# Fitting a nanobody to a helical face of Arabidopsis SUV3

The surface covered by this nanobody combined helices rich in charged side chains with short stretches of strand and loop that offered hydrophobic ones. It belonged to SUV3 (DExH16), a mitochondrial ATP-dependent RNA helicase from Arabidopsis thaliana.

Target sequence: LVEDILKVTGDDVEVHTYERLSPLVPLKVPVSSVSSIKTGDCLVTFSRKDIYAYKKTIERAGKHLCSVVYGSLPPETRTAQATRFNDETNDFDVLVASDAIGMGLNLNISRIIFSTLQKYDGSETRDLTVSEIKQIAGRAGRFQSKFPIGEVTCLHKEDLPLLHSSLKSPSPILERAGLFPTFDLLS

Starting nanobody, 122 residues: DVQLVESGGGLVQPGGSLRLSCAASGFTFSEYDVGWFRQAPGKEREFIGAISWSGYDTYYAVSEKGRFTISRDNSKNTLYLQMNSLRPEDTAVYYCAAGEYSDTYDFEYDYWGQGTLVTVSS

Here is the predicted structure of the unmutated complex.
Amino acid sequence: LVEDILKVTGDDVEVHTYERLSPLVPLKVPVSSVSSIKTGDCLVTFSRKDIYAYKKTIERAGKHLCSVVYGSLPPETRTAQATRFNDETNDFDVLVASDAIGMGLNLNISRIIFSTLQKYDGSETRDLTVSEIKQIAGRAGRFQSKFPIGEVTCLHKEDLPLLHSSLKSPSPILERAGLFPTFDLLS
Amino acid sequence: DVQLVESGGGLVQPGGSLRLSCAASGFTFSEYDVGWFRQAPGKEREFIGAISWSGYDTYYAVSEKGRFTISRDNSKNTLYLQMNSLRPEDTAVYYCAAGEYSDTYDFEYDYWGQGTLVTVSS
């Protein structure tokens, strides 16, 4: 509902606080099987090798084709991959990507799926920070898009507690117009 | 043993066409991403194009826009490169390569052929 954001957009009566424009729903069930992958999913991992391994695994199941996005792709290639994923007229309806998905790309993601909550940062393997988890999860869903409500989960049940606790960290809802949806999901 | 054997190279006039083949054995070809590379004398090896294990993704170097077509026939364990509108600068040794989980985009392949020479000259 739009009770609290309406004044910022100039549409309705201000109440004092605004709802998030694009809700994020943390799921309680992991995506444990390739059969549970669906159109609009973005599987997040943190190495190029794993990106291509997951792409192959998902495609071998025969129900989806995958676009890929990661930071070392040339900018025009990243744009082409994003365009293909957003294009509803082809079978490339799943994305396998790194945390680079937050860097200036327009991606119509329905559900973020974390393959892991750890990454190699150039010197050590470490847990993702709360900020990193929120930024990545917030890429799911976009106001006035094909997927206005975003979902987020993990491949592995063991990661769900950290995901859920990270998304619950104090984050008062604040009002902003403009580009949705990821910014609204975390604040 | 894994083998990749290129064939179809030779002498061709500028503007002509040539089709290269790469016959694979010793592994399950249909599970591998495969690609074409070339190396001119005194130059670094250069990516031409790649095709995913399923055949659904094809990738081409920008310099090869529309002149070259990569394809595969998994029933014959063969990768192909159709080259049209050939130019003298296409003169090189052409190599095929295969990787099971390679970055088809980033050119990390496990197995390489010995190459076939293509000479474009009048």

Every structure here was modeled, and every binding outcome was predicted rather than measured. Each variant was made from the best design so far, called the parent. Residues are numbered sequentially along each chain, not by an antibody scheme, and all mutations were in the binder.

## The CDR3 and CDR2 loops

The starting nanobody had no reliable placement on the target, so its residues had no assignable contacts. The first variant combined S102P and Y105L in CDR3, introducing a rigid proline and trading an aromatic ring for a branched side chain. Predicted affinity was as poor as the parent's. The placement stayed uncertain, and neither mutation was kept.

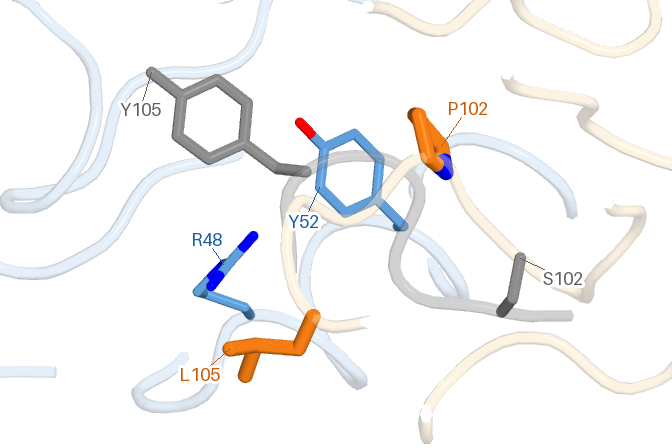
S102P and Y105L near target R48 and Y52, with the old binder laid onto the new pose, old side chains in gray, new ones in orange and target residues in blue. Each close-up shows one of several predicted models, with close polar atoms joined by dashes; the text follows the consensus of the predictions, so the two can differ.

S54A removed a hydroxyl from a CDR2 serine with no known partner. The model suggested no change in binding. There was still no dependable interface to inspect, and the parent stayed.

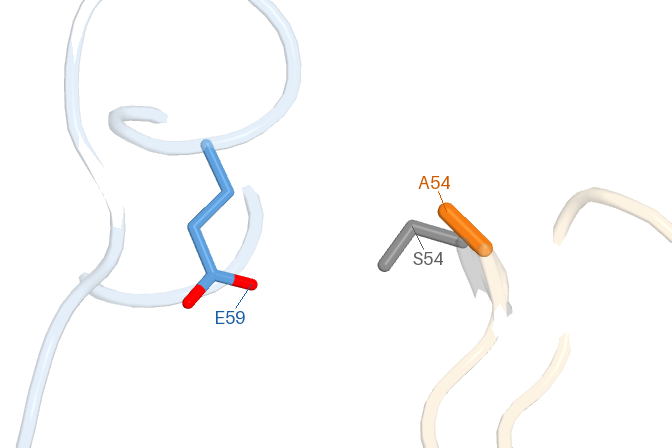
S54A beside target E59.

T104W and Y105L placed a large indole next to a leucine in CDR3, where the old contacts were likewise unknown. No effect on affinity was expected. The binder remained unsettled, and the pair was dropped.

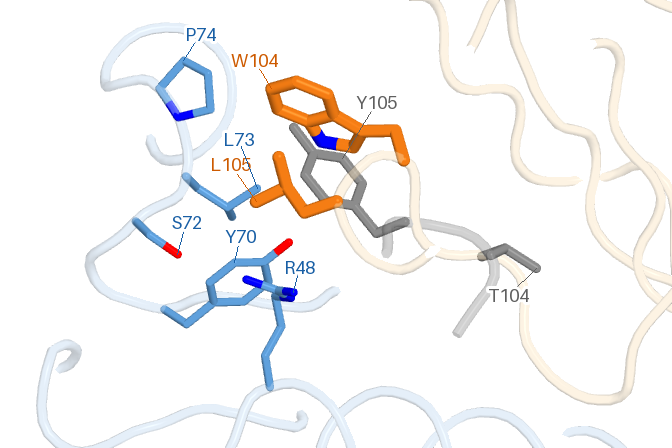
T104W and Y105L near target R48, Y70, L73 and P74, with the old binder superimposed.

T104Y and Y105L changed the same two unplaced residues, in effect moving the tyrosine one position earlier. The pair was predicted to be binding-neutral, again without a trustworthy placement. It nevertheless became the parent, although no contacts explained the choice.

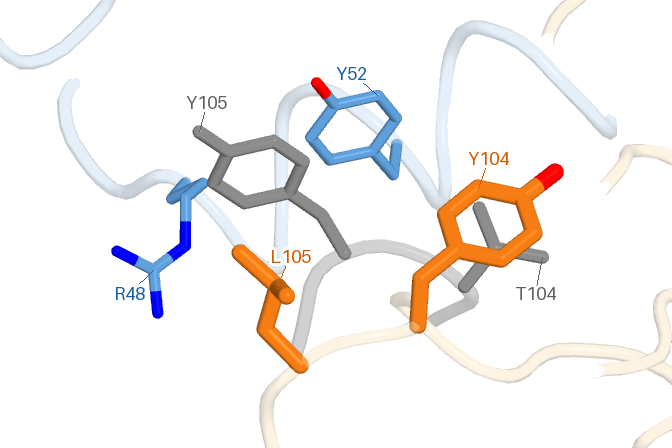
T104Y and Y105L near target R48 and Y52, with the old binder superimposed.

D57Q replaced a CDR2 aspartate, whose partners were undefined, with a longer, neutral amide. The modeled complex appeared no more or less stable than the parent's. With neither reliably docked, this said little about the charge, and D57 stayed in the binder.

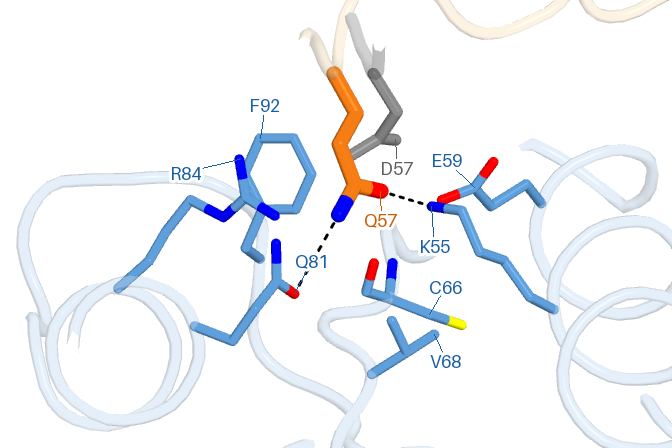
D57Q among target residues including K55, E59, R84 and F92.

Y104T and D106G restored the threonine and put a flexible glycine into the still unplaced CDR3. The computed verdict was inconsequential. No clear binding mode emerged, and the parent was retained.

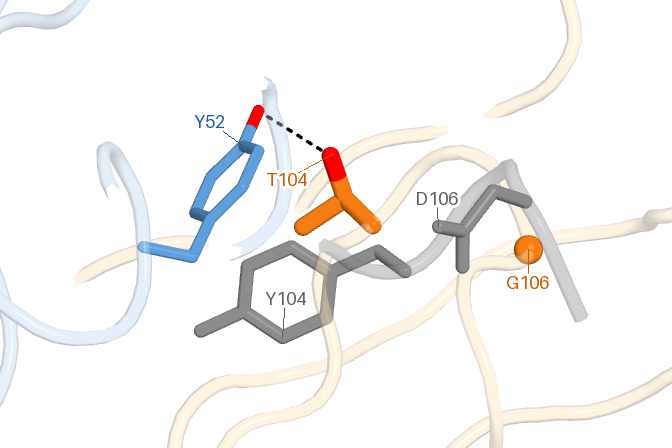
Y104T and D106G near target Y52, with the old binder superimposed.

## CDR2 and the surface around target L65

Y56R and Y59W exchanged two CDR2 tyrosines, neither with established contacts, for a positive charge and a larger ring system. Predicted affinity increased greatly over the parent's, and both mutations were carried forward.

The binder now had a defined position. Its R56 lay against target L65 and formed a salt bridge with target D91, while its W59 nestled among target Y52, V68, L73, T77 and Q81. Arginine plausibly suited its site because its hydrocarbon stem can cover a leucine while its charged tip reaches an aspartate. Tryptophan offered a broad face to a partly hydrophobic patch. Since the two arrived together, neither could take sole credit.

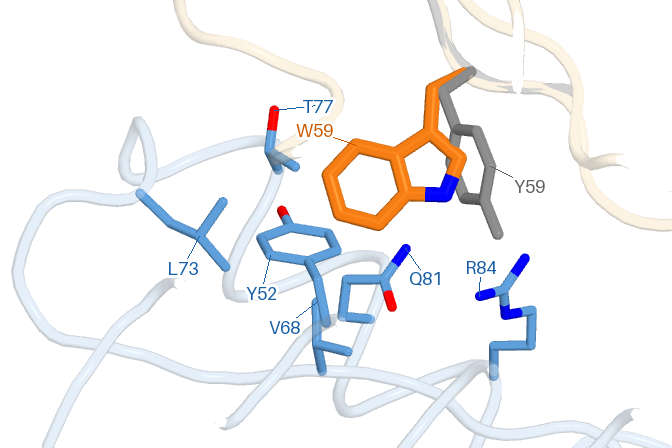
Y59W among target Y52, V68, L73, T77, Q81 and R84, with the old binder superimposed.

S54H put an imidazole ring where the serine had made no consistent contact. The modeled complex suggested looser binding than the parent's, and the mutation was discarded.

Binder H54 formed a hydrogen bond with target E59, and other contacts appeared, including binder W53 against that same glutamate. However, binder R56 moved from target L65 to F92, binder D57 left target F92, and binder W59 lost target V68. Accommodating the ring may have cost its neighbors more than the new bond repaid.

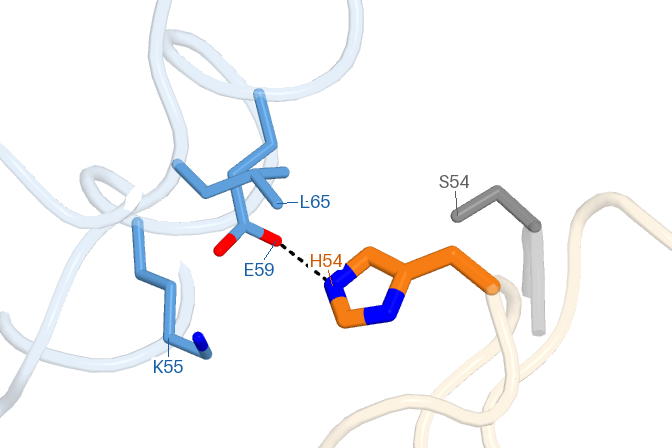
S54H near target K55, E59 and L65.

The next variant paired S54H with S30D in CDR1, replacing two serines that had no lasting hold on the target. The expected effect on affinity was detrimental, so the parent stayed.

Binder D30 found no partner. Binder H54 again bonded to target E59 and also leaned on target L65, while binder W59 lost target Y52 and L73. Both histidine variants thus disturbed the tryptophan's packing, a possible common cause of their decline.

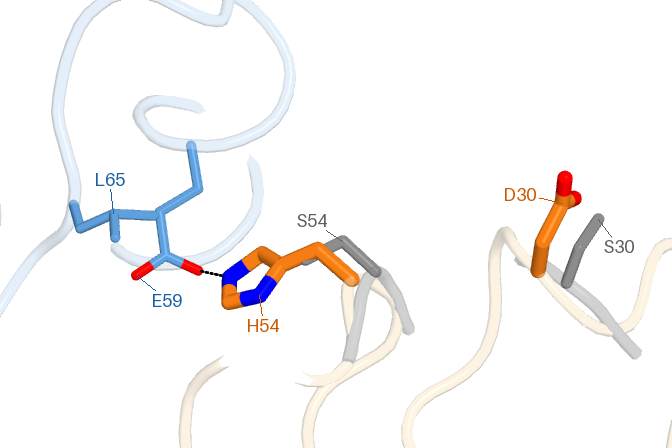
S30D and S54H, with target E59 and L65.

## Along the helix bearing target K55

S52Y enlarged a CDR2 side chain and Y109S shrank one in CDR3, at positions that had not steadily touched the target. Together they were predicted to help binding, and this variant became the parent.

Binder Y52 rested against target K55, whereas binder S109 remained unengaged. The pose also shifted. Binder E31, D33 and W53 gave up contacts with target K56, and binder W53 met target E59. Binder Y104 gained packing against target V68 and a backbone hydrogen bond with target Y52. An aromatic ring can lie well along a lysine's hydrocarbon stem, but the gain could also have come from the wider rearrangement, and a role for Y109S could not be excluded.

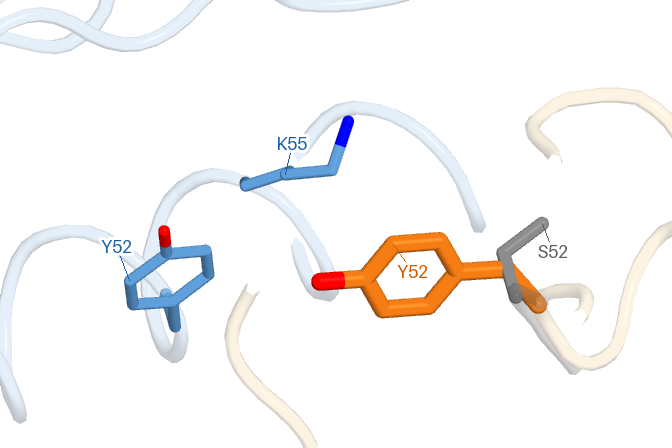
Binder mutation S52Y beside target Y52 and K55.

## Between target K55 and the D91 loop

Y52S and S109Y reversed that pair, accompanied by R56H. In the parent, binder Y52 touched target K55, binder R56 engaged target L65 and D91, and binder S109 had no regular partner. The modeled complex appeared far less stable, and the variant was set aside.

Binder H56 kept target L65 but made no salt bridge, and binder S52 lost target K55. The earlier contacts with target K56 returned as binder Y104 lost several of its own. Histidine is shorter than arginine and mostly neutral, so the missing charge pair probably added to the cost of the reversions.

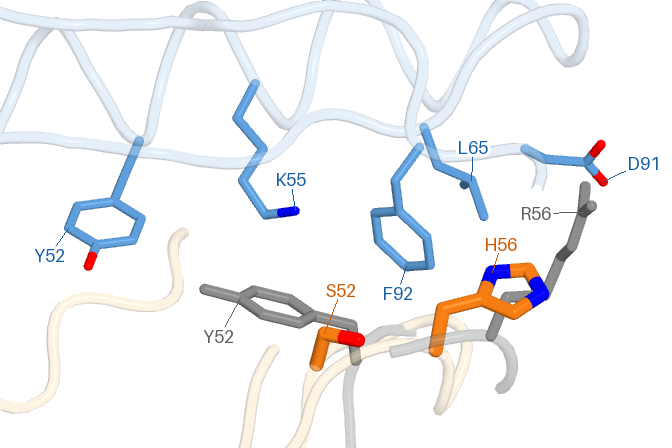
Y52S and R56H near target Y52, K55, L65, D91 and F92.

Y52S, R56Y and Y111S replaced the binder's partners for target K55, L65 and D91, along with a CDR3 tyrosine that had no persistent contact. The computed verdict was strongly detrimental, and the parent stood. The binder could no longer be placed reliably. Losing both the ring and the arginine was a plausible cause, though no contacts could confirm it and Y111S may have contributed.

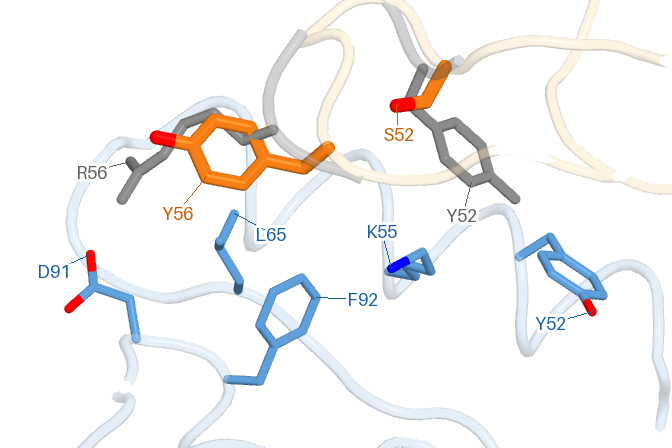
Y52S and R56Y near target Y52, K55, L65, D91 and F92.

S30D, Y52S and S54Y removed the ring touching target K55 and changed two unengaged serines. Predicted affinity decreased relative to the parent, and none of the three was kept.

Binder Y54 hydrogen-bonded to target K55 and lay against target E59, L65 and F92, while binder D30 and S52 made no steady contacts. Binder R56 lost target L65, and binder D57 lost target F92, although it also escaped the like charge of target E59. As with histidine, a ring at position 54 seemed to compete with its neighbors, but Y52S could also have explained the decline.

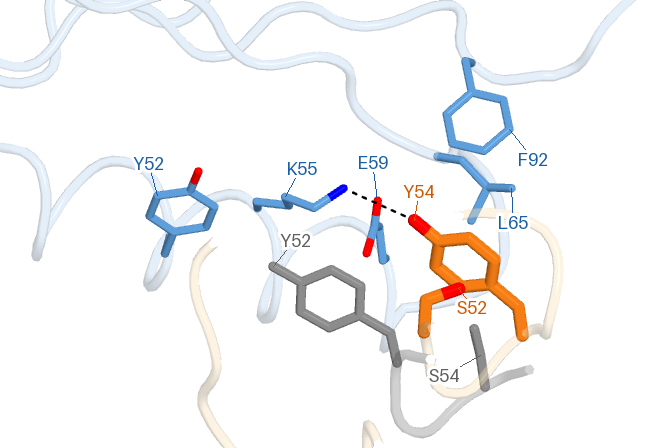
Y52S and S54Y near target Y52, K55, E59, L65 and F92.

D33E lengthened a CDR1 acid that had no stable partner in the parent, while Y52S and R56Y replaced the residues facing target K55, L65 and D91. The model suggested much looser binding, and the parent was kept.

Binder E33 only grazed target K56, and binder S52 was unengaged. Binder Y56 still covered target L65 but could not form the salt bridge. Binder Y101 gained contacts with target K49 and Y52, while binder D57 and Y104 lost packing. Covering the leucine was apparently not enough, although the accompanying mutations shared the suspicion.

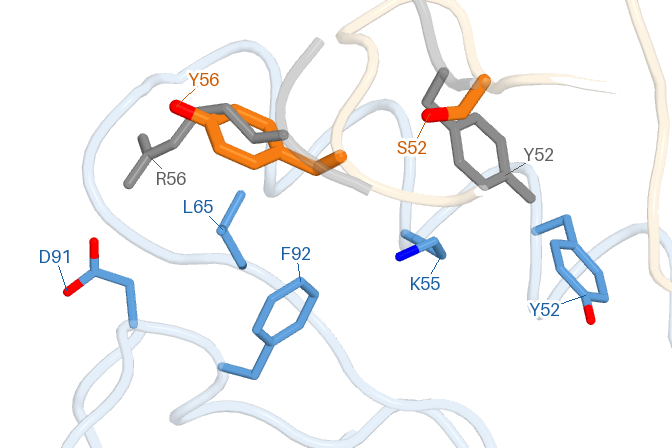
Y52S and R56Y, with target Y52, K55, L65, D91 and F92.

## The whole interface

The best design carried S52Y, Y56R, Y59W, T104Y, Y105L and Y109S. It had a confidently modeled interface and was predicted to bind far better than the start.

Final sequence: DVQLVESGGGLVQPGGSLRLSCAASGFTFSEYDVGWFRQAPGKEREFIGAIYWSGRDTWYAVSEKGRFTISRDNSKNTLYLQMNSLRPEDTAVYYCAAGEYSDYLDFESDYWGQGTLVTVSS

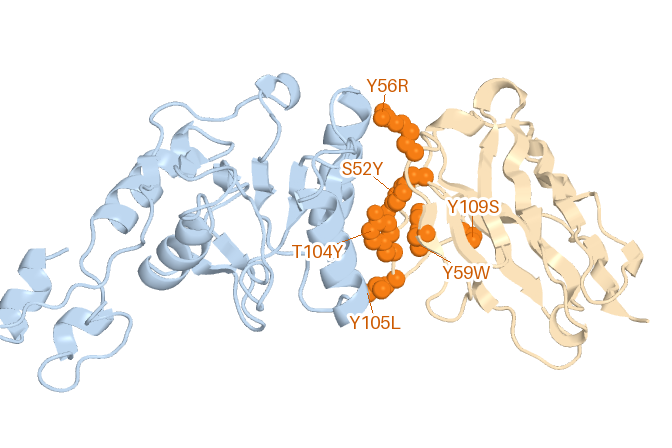
The final complex, with the target in pale blue, the binder in pale orange and side chains that differ from the start as orange spheres.

In CDR2, the predictions favored a long, positive side chain at position 56, spanning target L65 and D91. Every variant that replaced this arginine fared far worse, though none changed it alone. They also favored aromatic rings along the target helix, with binder Y52 against target K55 and binder W53 against target E59 and R60. Binder W59 arrived with the first defined pose but was not among the final contacts, leaving its lasting role uncertain.

Acidic binder residues answered the target's positive charges: E31 paired with target R60, D103 with target R48, and D57 with target K55 and R84, despite lying near target E59. In CDR3, the favored design set an aromatic Y104 against target V68 and Q81, with hydrogen bonds to target Y52 and R84. Its hydrophobic L105 sat among target R48, Y70, L73 and P74. That pair had shown no predicted benefit when first introduced.

The predictions argued against giving up the charge at binder position 56, and against bulky rings at position 54, where new contacts repeatedly came with the loss of neighboring ones. They favored leaving that position small, between an aromatic residue at 52 and an arginine at 56.